Substitutions in a minibinder against a Crp-type HTH protein

The target is an HTH crp-type domain-containing protein from Bacteroidales, possibly a single domain of it.

Target sequence: MENFTLDTLTALPLFQGIGKSELTQFSTSVPHRIVQYAEGENLAEQDHPCRQLILAFRGTIGMRTRSDNNRFAFYERLQSPVALQPEALYGITPRYTHTYTAQTDIRALIIPKDGVTLLFSRFEVFRLNMINLLSTYIYRQGRWLWHNLSGNTEKRIVNFIHSRSVYPAGEKILEISMEDLGLQINEPRMNVSRALNRLQKENLVLLKRRKIIIPALEKLIQAS

Starting design, a 63-residue minibinder: MAVIELTPELREDFVNFARQYKRFLKKKGNFDPENLRRYLRWMARELGISEEDAEDVLRAAGL

Modelled complex:
Amino acid sequence: MENFTLDTLTALPLFQGIGKSELTQFSTSVPHRIVQYAEGENLAEQDHPCRQLILAFRGTIGMRTRSDNNRFAFYERLQSPVALQPEALYGITPRYTHTYTAQTDIRALIIPKDGVTLLFSRFEVFRLNMINLLSTYIYRQGRWLWHNLSGNTEKRIVNFIHSRSVYPAGEKILEISMEDLGLQINEPRMNVSRALNRLQKENLVLLKRRKIIIPALEKLIQAS
Amino acid sequence: MAVIELTPELREDFVNFARQYKRFLKKKGNFDPENLRRYLRWMARELGISEEDAEDVLRAAGL
Repeated sequence: MENFTLDTLTALPLFQGIGKSELTQFSTSVPHRIVQYAEGENLAEQDHPCRQLILAFRGTIGMRTRSDNNRFAFYERLQSPVALQPEALYGITPRYTHTYTAQTDIRALIIPKDGVTLLFSRFEVFRLNMINLLSTYIYRQGRWLWHNLSGNTEKRIVNFIHSRSVYPAGEKILEISMEDLGLQINEPRMNVSRALNRLQKENLVLLKRRKIIIPALEKLIQAS
Repeated sequence: MAVIELTPELREDFVNFARQYKRFLKKKGNFDPENLRRYLRWMARELGISEEDAEDVLRAAGL
């Protein structure tokens, strides 16, 4: 018997409050599969249709977002357990807005959309777990909309990074040239360079060719 | 990991949410305190609340 048993399901956050008889019913009547991903494999790709719920429960995932004009990209590191864009499964345009890549070996539970719909109809607690998760995501995004939107160059850089961060903490990597960052925040390139060098001297960012590494977003925000 | 300041208002909201969910689960006969703690810790992480503040909320909610 695989380690993915009823005990494994009860440990997944979205399955909390579902009893063992209900989980047995799930395992026999709702389409699902366990998938392993090797380091470097994509779990989902930006702009591709979202047709399934992916619940990663082991491993580390890189979430990468390419800008519409392809002039910059933003990377965030995610730790399991994590649901990969459950908000993209339904709605008028159900597409991933990020690419998810395995940074370690990954184990994930995958449930096709029809299976998720069946879970919603049969398991009220799963439905509420998901609704509360999605509501929390909306709150998280809206909480920062009215935060400081202007200021000196340093604050504009921090706000640019913060406003593109889906997760409020952790390592981020902004793949952008200083020229393009200046265009994005409406600042001269020289001002951007000076502000980034000040942040690096404070150990809040690490500057590489066409990359700005933020080891801990929460520290960058706190210091600004 | 991430730290968002848990203001008194947000703390009260989170404690009330935890209490309401605990009550709901008890009514359904599906209450398992460890599973609910795990879900709420996960929700706190997703919102960027520190582990310390999340544990304070759980204690205040009787979890």

The binder sits on the target mainly through two helices. Its first lies against the target helix running from Glu124 toward Arg143. Its second meets that same helix, along with the target's Pro13 region and the segment around Pro81. No experimental measurements are used here, so all structures and binding effects are computational predictions. Every substitution is in the binder, and each mutant is built from the incumbent, the best design so far.

We begin with p.Ile4Glu and p.Tyr21Phe. Ile4, in a loop, touches target Arg143, while Tyr21, in the first helix, rests against target Leu128 and hydrogen-bonds to Asn129. If both substitutions were made, binding would probably be severely compromised. The mutant cannot be placed reliably on the target. Losing the tyrosine hydroxyl may matter, but so may the new charge at position 4.

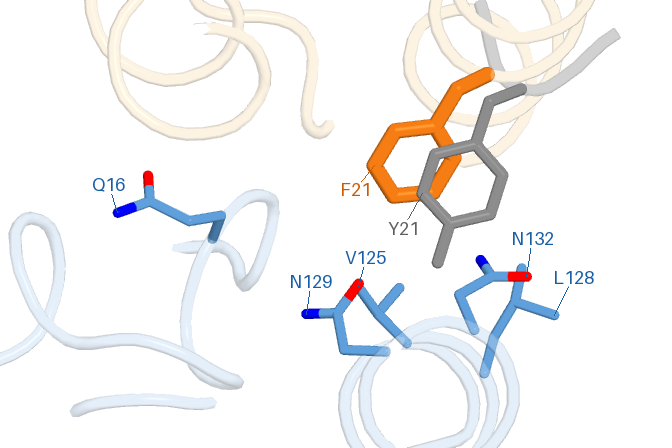
The p.Tyr21Phe site near target Leu128 and Asn129, with the old side chain gray, the new one orange and target residues blue. Each close-up shows one of several predicted models, with close polar atoms joined by dashes; only those that persist from model to model count as bonds in the text.

Next is p.Tyr39Asn, in the second helix. Tyr39 lies against target Pro13, Gln16 and Asn129 and hydrogen-bonds to the Asn129 backbone. This mutant is predicted to underperform the incumbent by a wide margin. No trustworthy complex emerges. Asparagine can form hydrogen bonds, but probably lacks the reach and surface of the ring.

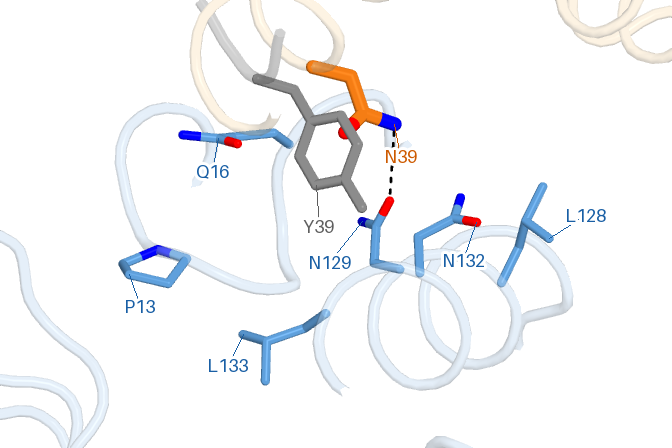
The p.Tyr39Asn site with target Pro13, Gln16 and Asn129.

The substitution p.Tyr39Ser replaces the same tyrosine, with the same partners. Its predicted affinity, set against the incumbent, comes out far behind. Placement is again uncertain, suggesting that a hydroxyl on so short a side chain cannot stand in for tyrosine.

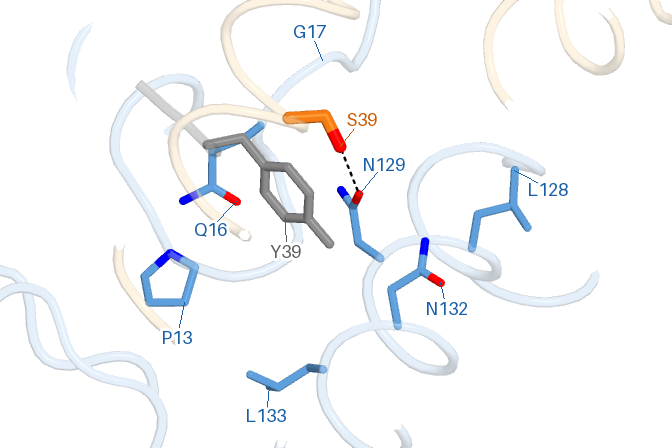
The p.Tyr39Ser site with target Pro13, Gln16 and Asn129.

With p.Tyr39Phe, the ring that meets target Pro13, Gln16 and Asn129 stays and the hydroxyl goes. Were this change made, binding would probably be compromised. Phe39 keeps those ring contacts and binder Trp42 gains one with target Pro81, but the hydrogen bond to Asn129 disappears. Since this loss is milder than with asparagine or serine, ring and hydroxyl both appear to contribute.

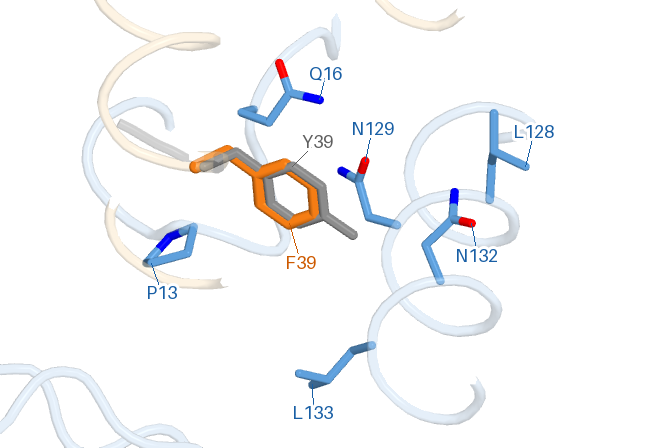
The p.Tyr39Phe site with target Pro13, Gln16 and Asn129.

Now consider p.Tyr21Gln with p.Arg45Gln. Tyr21 engages target Leu128 and Asn129, and Arg45, in the second helix, hydrogen-bonds to the backbone of target Gln79 and Pro81. The mutant's modelled binding underperforms the incumbent's. Gln21 only grazes target Gln16 and Asn132, and Gln45 only grazes Pro168. Binder Leu25 shifts from target Val125 to Gly17, and binder Leu47 loses target Arg140. Both substitutions give up hydrogen bonds, and either could be responsible.

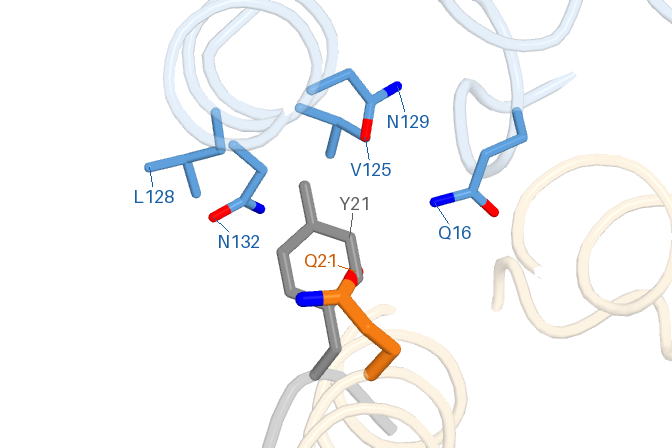
The p.Tyr21Gln site with target Gln16, Leu128, Asn129 and Asn132.

The substitution p.Met43Ile changes a second-helix residue that contacts target Asn132, Leu133 and Thr136. Its computed affinity comes out ahead, and this mutant becomes the incumbent. Ile43 keeps Leu133 and Thr136 but not Asn132, while binder Glu46 gains a hydrogen bond to target Tyr167. A shorter, less flexible hydrophobic side chain may seat the helix better, helping Glu46 reach that partner.

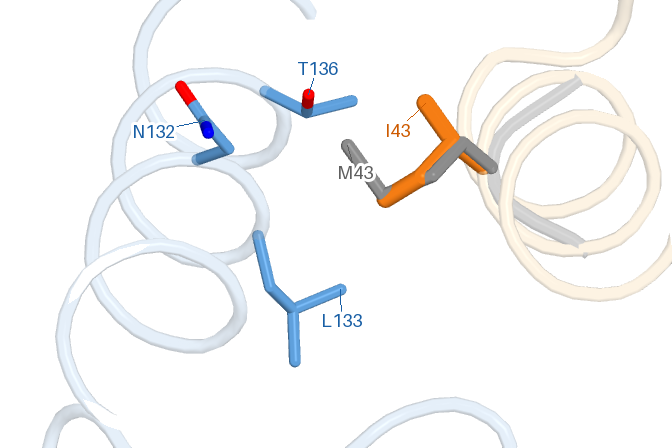
The p.Met43Ile site with target Asn132, Leu133 and Thr136.

On this background come p.Val3Glu and p.Leu36Val. Val3, in a loop, touches target Pro168, Ala169 and Glu218, and Leu36, in the second helix, brushes target Gln16. If the pair were introduced, binding would probably suffer greatly. Glu3 hardly reaches Ala169 and Glu218, and Val36 has no lasting partner. Binder Tyr21 loses its bond to the target Asn129 backbone, and small contacts elsewhere rearrange. Repulsion between Glu3 and target Glu218 is plausible, though valine also favors a helix less than leucine does.

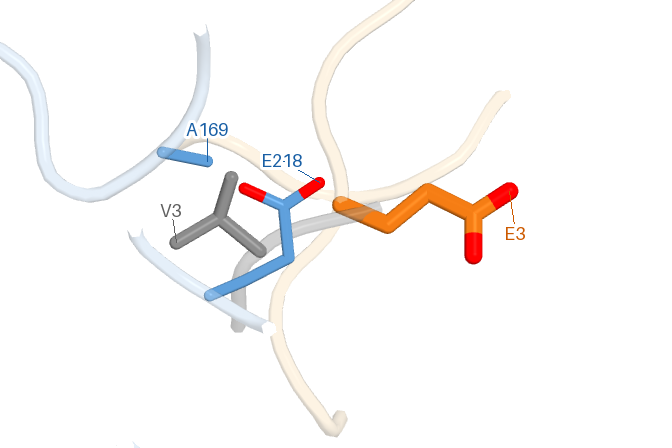
The p.Val3Glu site with target Ala169 and Glu218, the old binder laid onto the new pose.

The next mutant combines p.Leu36Tyr and p.Arg45Lys. Leu36 skims target Gln16, and Arg45 bonds to the backbone of target Gln79 and Pro81. Predicted binding falls far short of the incumbent's. Neither new residue holds a contact. Binder Asn30 gains a hydrogen bond to target Glu22, but binder Tyr21, Trp42 and Glu46 lose bonds to the target's Asn129 backbone, Pro81 and Tyr167, respectively. Lysine, like glutamine earlier, lacks the guanidinium group that can bridge backbone carbonyls, although Tyr36 may share the blame.

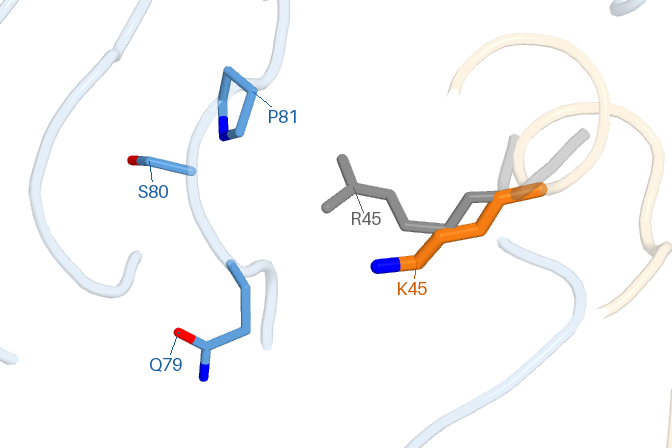
The p.Arg45Lys site with target Gln79, Ser80 and Pro81.

In p.Leu25Met, the residue replaced sits in the first helix against target Val125. The modelled affinity comes out far behind the incumbent's. Met25 keeps Val125 and adds target Gly17, yet binder Glu46 loses its bond to target Tyr167 and binder Leu47 loses target Arg140. The local contacts do not explain so large a drop; perhaps leucine's shape helps set the whole binder's position.

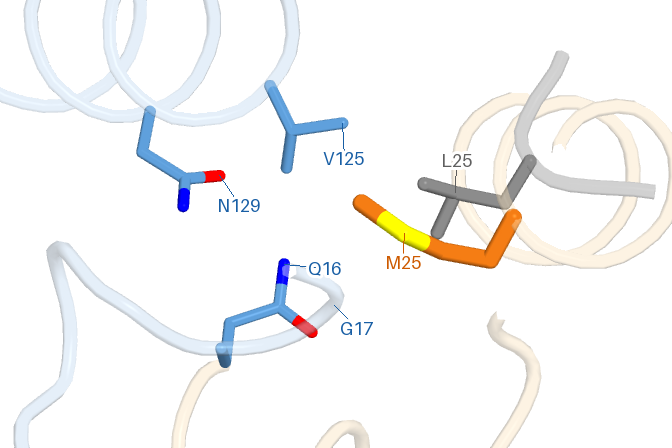
The p.Leu25Met site with target Gly17 and Val125.

We turn to p.Leu10Ile with p.Leu25Val, both in the first helix, where Leu10 touches target Tyr139 and Leu25 touches target Val125. With both changes, binding would probably be badly compromised. No dependable arrangement is found. Both new side chains branch close to the backbone, which may disturb this helix, but their effects cannot be separated.

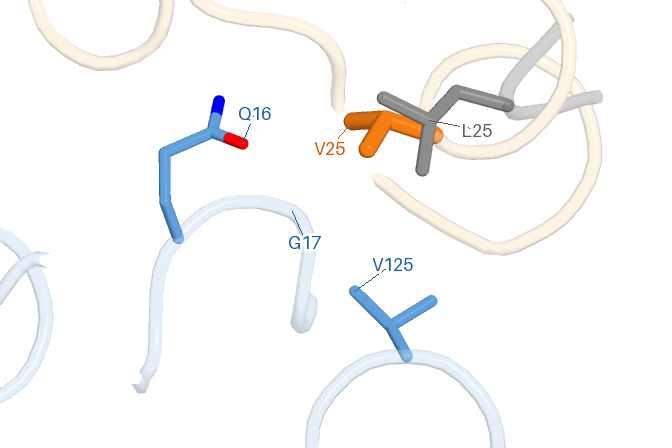
The p.Leu25Val site with target Gln16, Gly17 and Val125.

Another mutant pairs p.Leu25Ala with p.Glu46Ser. Leu25 meets target Val125, while Glu46, in the second helix, hydrogen-bonds to target Tyr137 and Tyr167 and forms a salt bridge with Arg140. It is expected to underperform the incumbent greatly. Its position on the target is unresolved. Alanine offers little hydrophobic surface, and serine lacks glutamate's length and charge, so either loss might suffice.

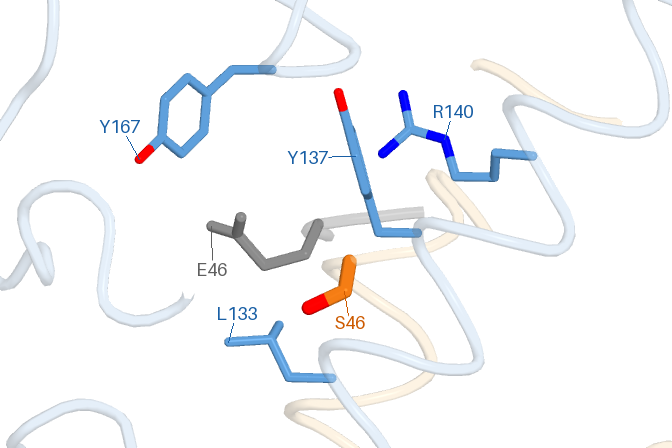
The p.Glu46Ser site with target Tyr137, Arg140 and Tyr167.

Next come p.Phe24Trp and p.Asn35Gly. In the incumbent, Phe24 of the first helix lies against target Glu124 and Leu128, and Asn35 of the second touches target Gln16. The predicted affinity comes out ahead, so this mutant takes over as incumbent, with Ile43 retained. Trp24 covers target Val125 as well as Glu124 and Leu128, binder Asn30 also reaches Val125, and Gly35 scarcely meets Gln16. The larger ring may suit this partly hydrophobic surface, but the gain belongs to the pair.

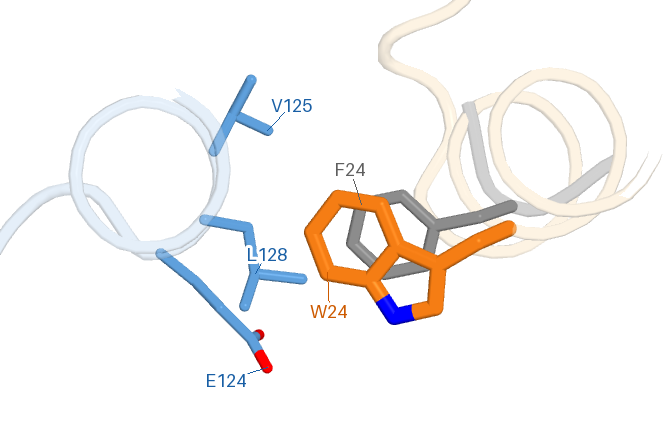
The p.Phe24Trp site with target Glu124, Val125 and Leu128.

The substitution p.Val3Arg alters a loop residue that now only brushes target Ala169 and Glu218. If it were made, binding would probably be essentially untouched, and the incumbent stays. Arg3 contacts Ala169 but forms no salt bridge with Glu218, which may be why its charge brings no clear benefit.

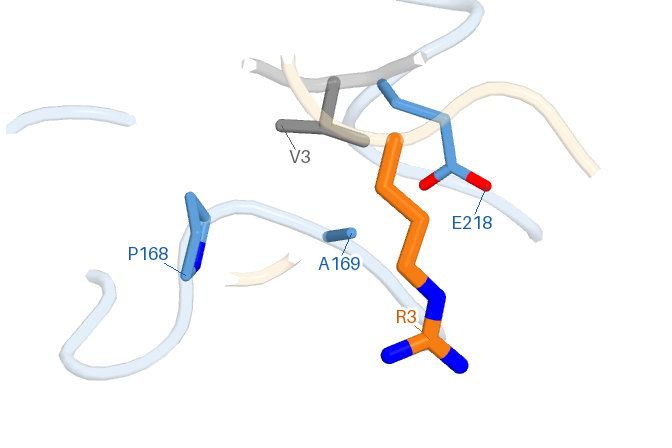
The p.Val3Arg site with target Pro168, Ala169 and Glu218.

With p.Lys28Tyr we replace a first-helix lysine that forms a salt bridge with target Glu124. In the prediction, this mutant heavily underperforms the incumbent. Tyr28 finds no stable partner. Binder Asn30 loses target Gly17 and Val125, and binder Tyr21 loses its bond to the target Asn129 backbone. The charge pair probably anchors this end of the helix in a way a neutral ring cannot.

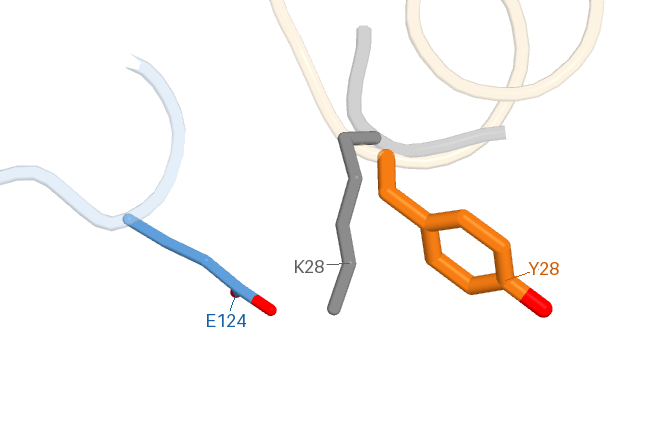
The p.Lys28Tyr site with target Glu124.

Consider also p.Tyr21Thr with p.Leu36Tyr. Tyr21 engages target Leu128 and Asn129, whereas Leu36 has only a glancing contact with target Gln16. The computed affinity comes out far behind. The complex cannot be modelled with confidence. Threonine is probably too short to replace tyrosine, but Tyr36 also appeared in an earlier unfavorable pair, so the cause stays open.

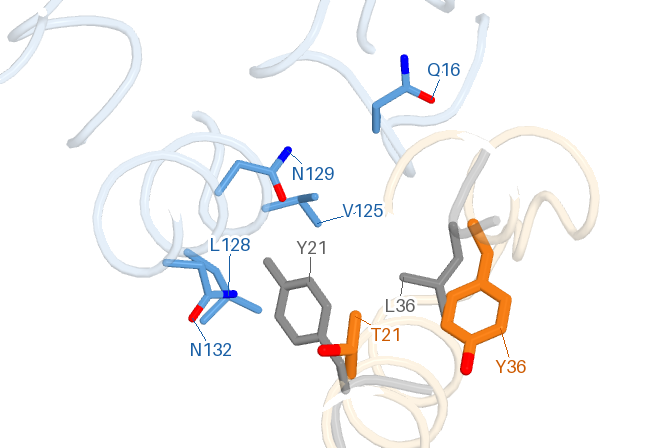
The p.Tyr21Thr and p.Leu36Tyr mutant with target Gln16, Leu128 and Asn129.

The best design overall carries p.Phe24Trp, p.Asn35Gly and p.Met43Ile. It is predicted to bind far better than the starting design, and its interface is modelled with confidence.

Final sequence: MAVIELTPELREDFVNFARQYKRWLKKKGNFDPEGLRRYLRWIARELGISEEDAEDVLRAAGL

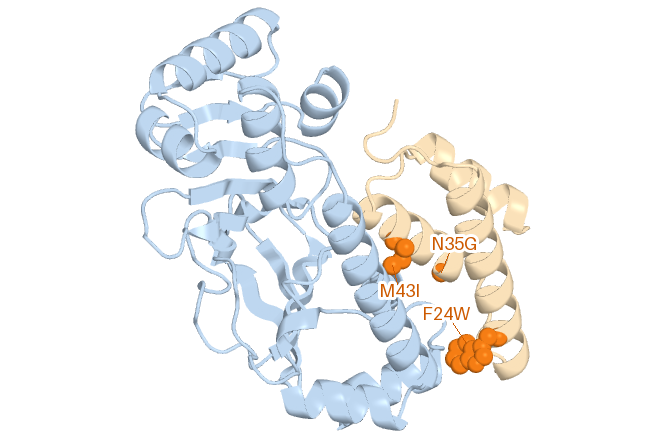
The final complex, with the target pale blue, the binder pale orange and side chains that differ from the start as orange spheres.

What does this target want from a binder? The clearest evidence comes from single substitutions. The predictions favor tyrosine at binder position 39, with its ring against target Pro13 and Gln16 and its hydroxyl available to the Asn129 backbone. They favor lysine at 28 opposite target Glu124, and prefer isoleucine at 43 by target Leu133 and leucine at 25 by target Val125, each over methionine.

Paired substitutions give less certain support to binder Tyr21 at target Asn129, binder Arg45 at the target backbone around Pro81, and binder Glu46 among target Tyr137, Arg140 and Tyr167. Tryptophan at 24, over target Val125 and Leu128, is favored together with glycine at 35. Binder Phe17, Trp42 and Leu47 add hydrophobic contact along the target helix but remain untested.

The predictions argue against small polar residues at 39, giving up the positive charge at 28, and shortening the side chains that hydrogen-bond to the target. They also caution against assuming that a similar side chain is a safe replacement, as leucine to methionine and tyrosine to phenylalanine both show.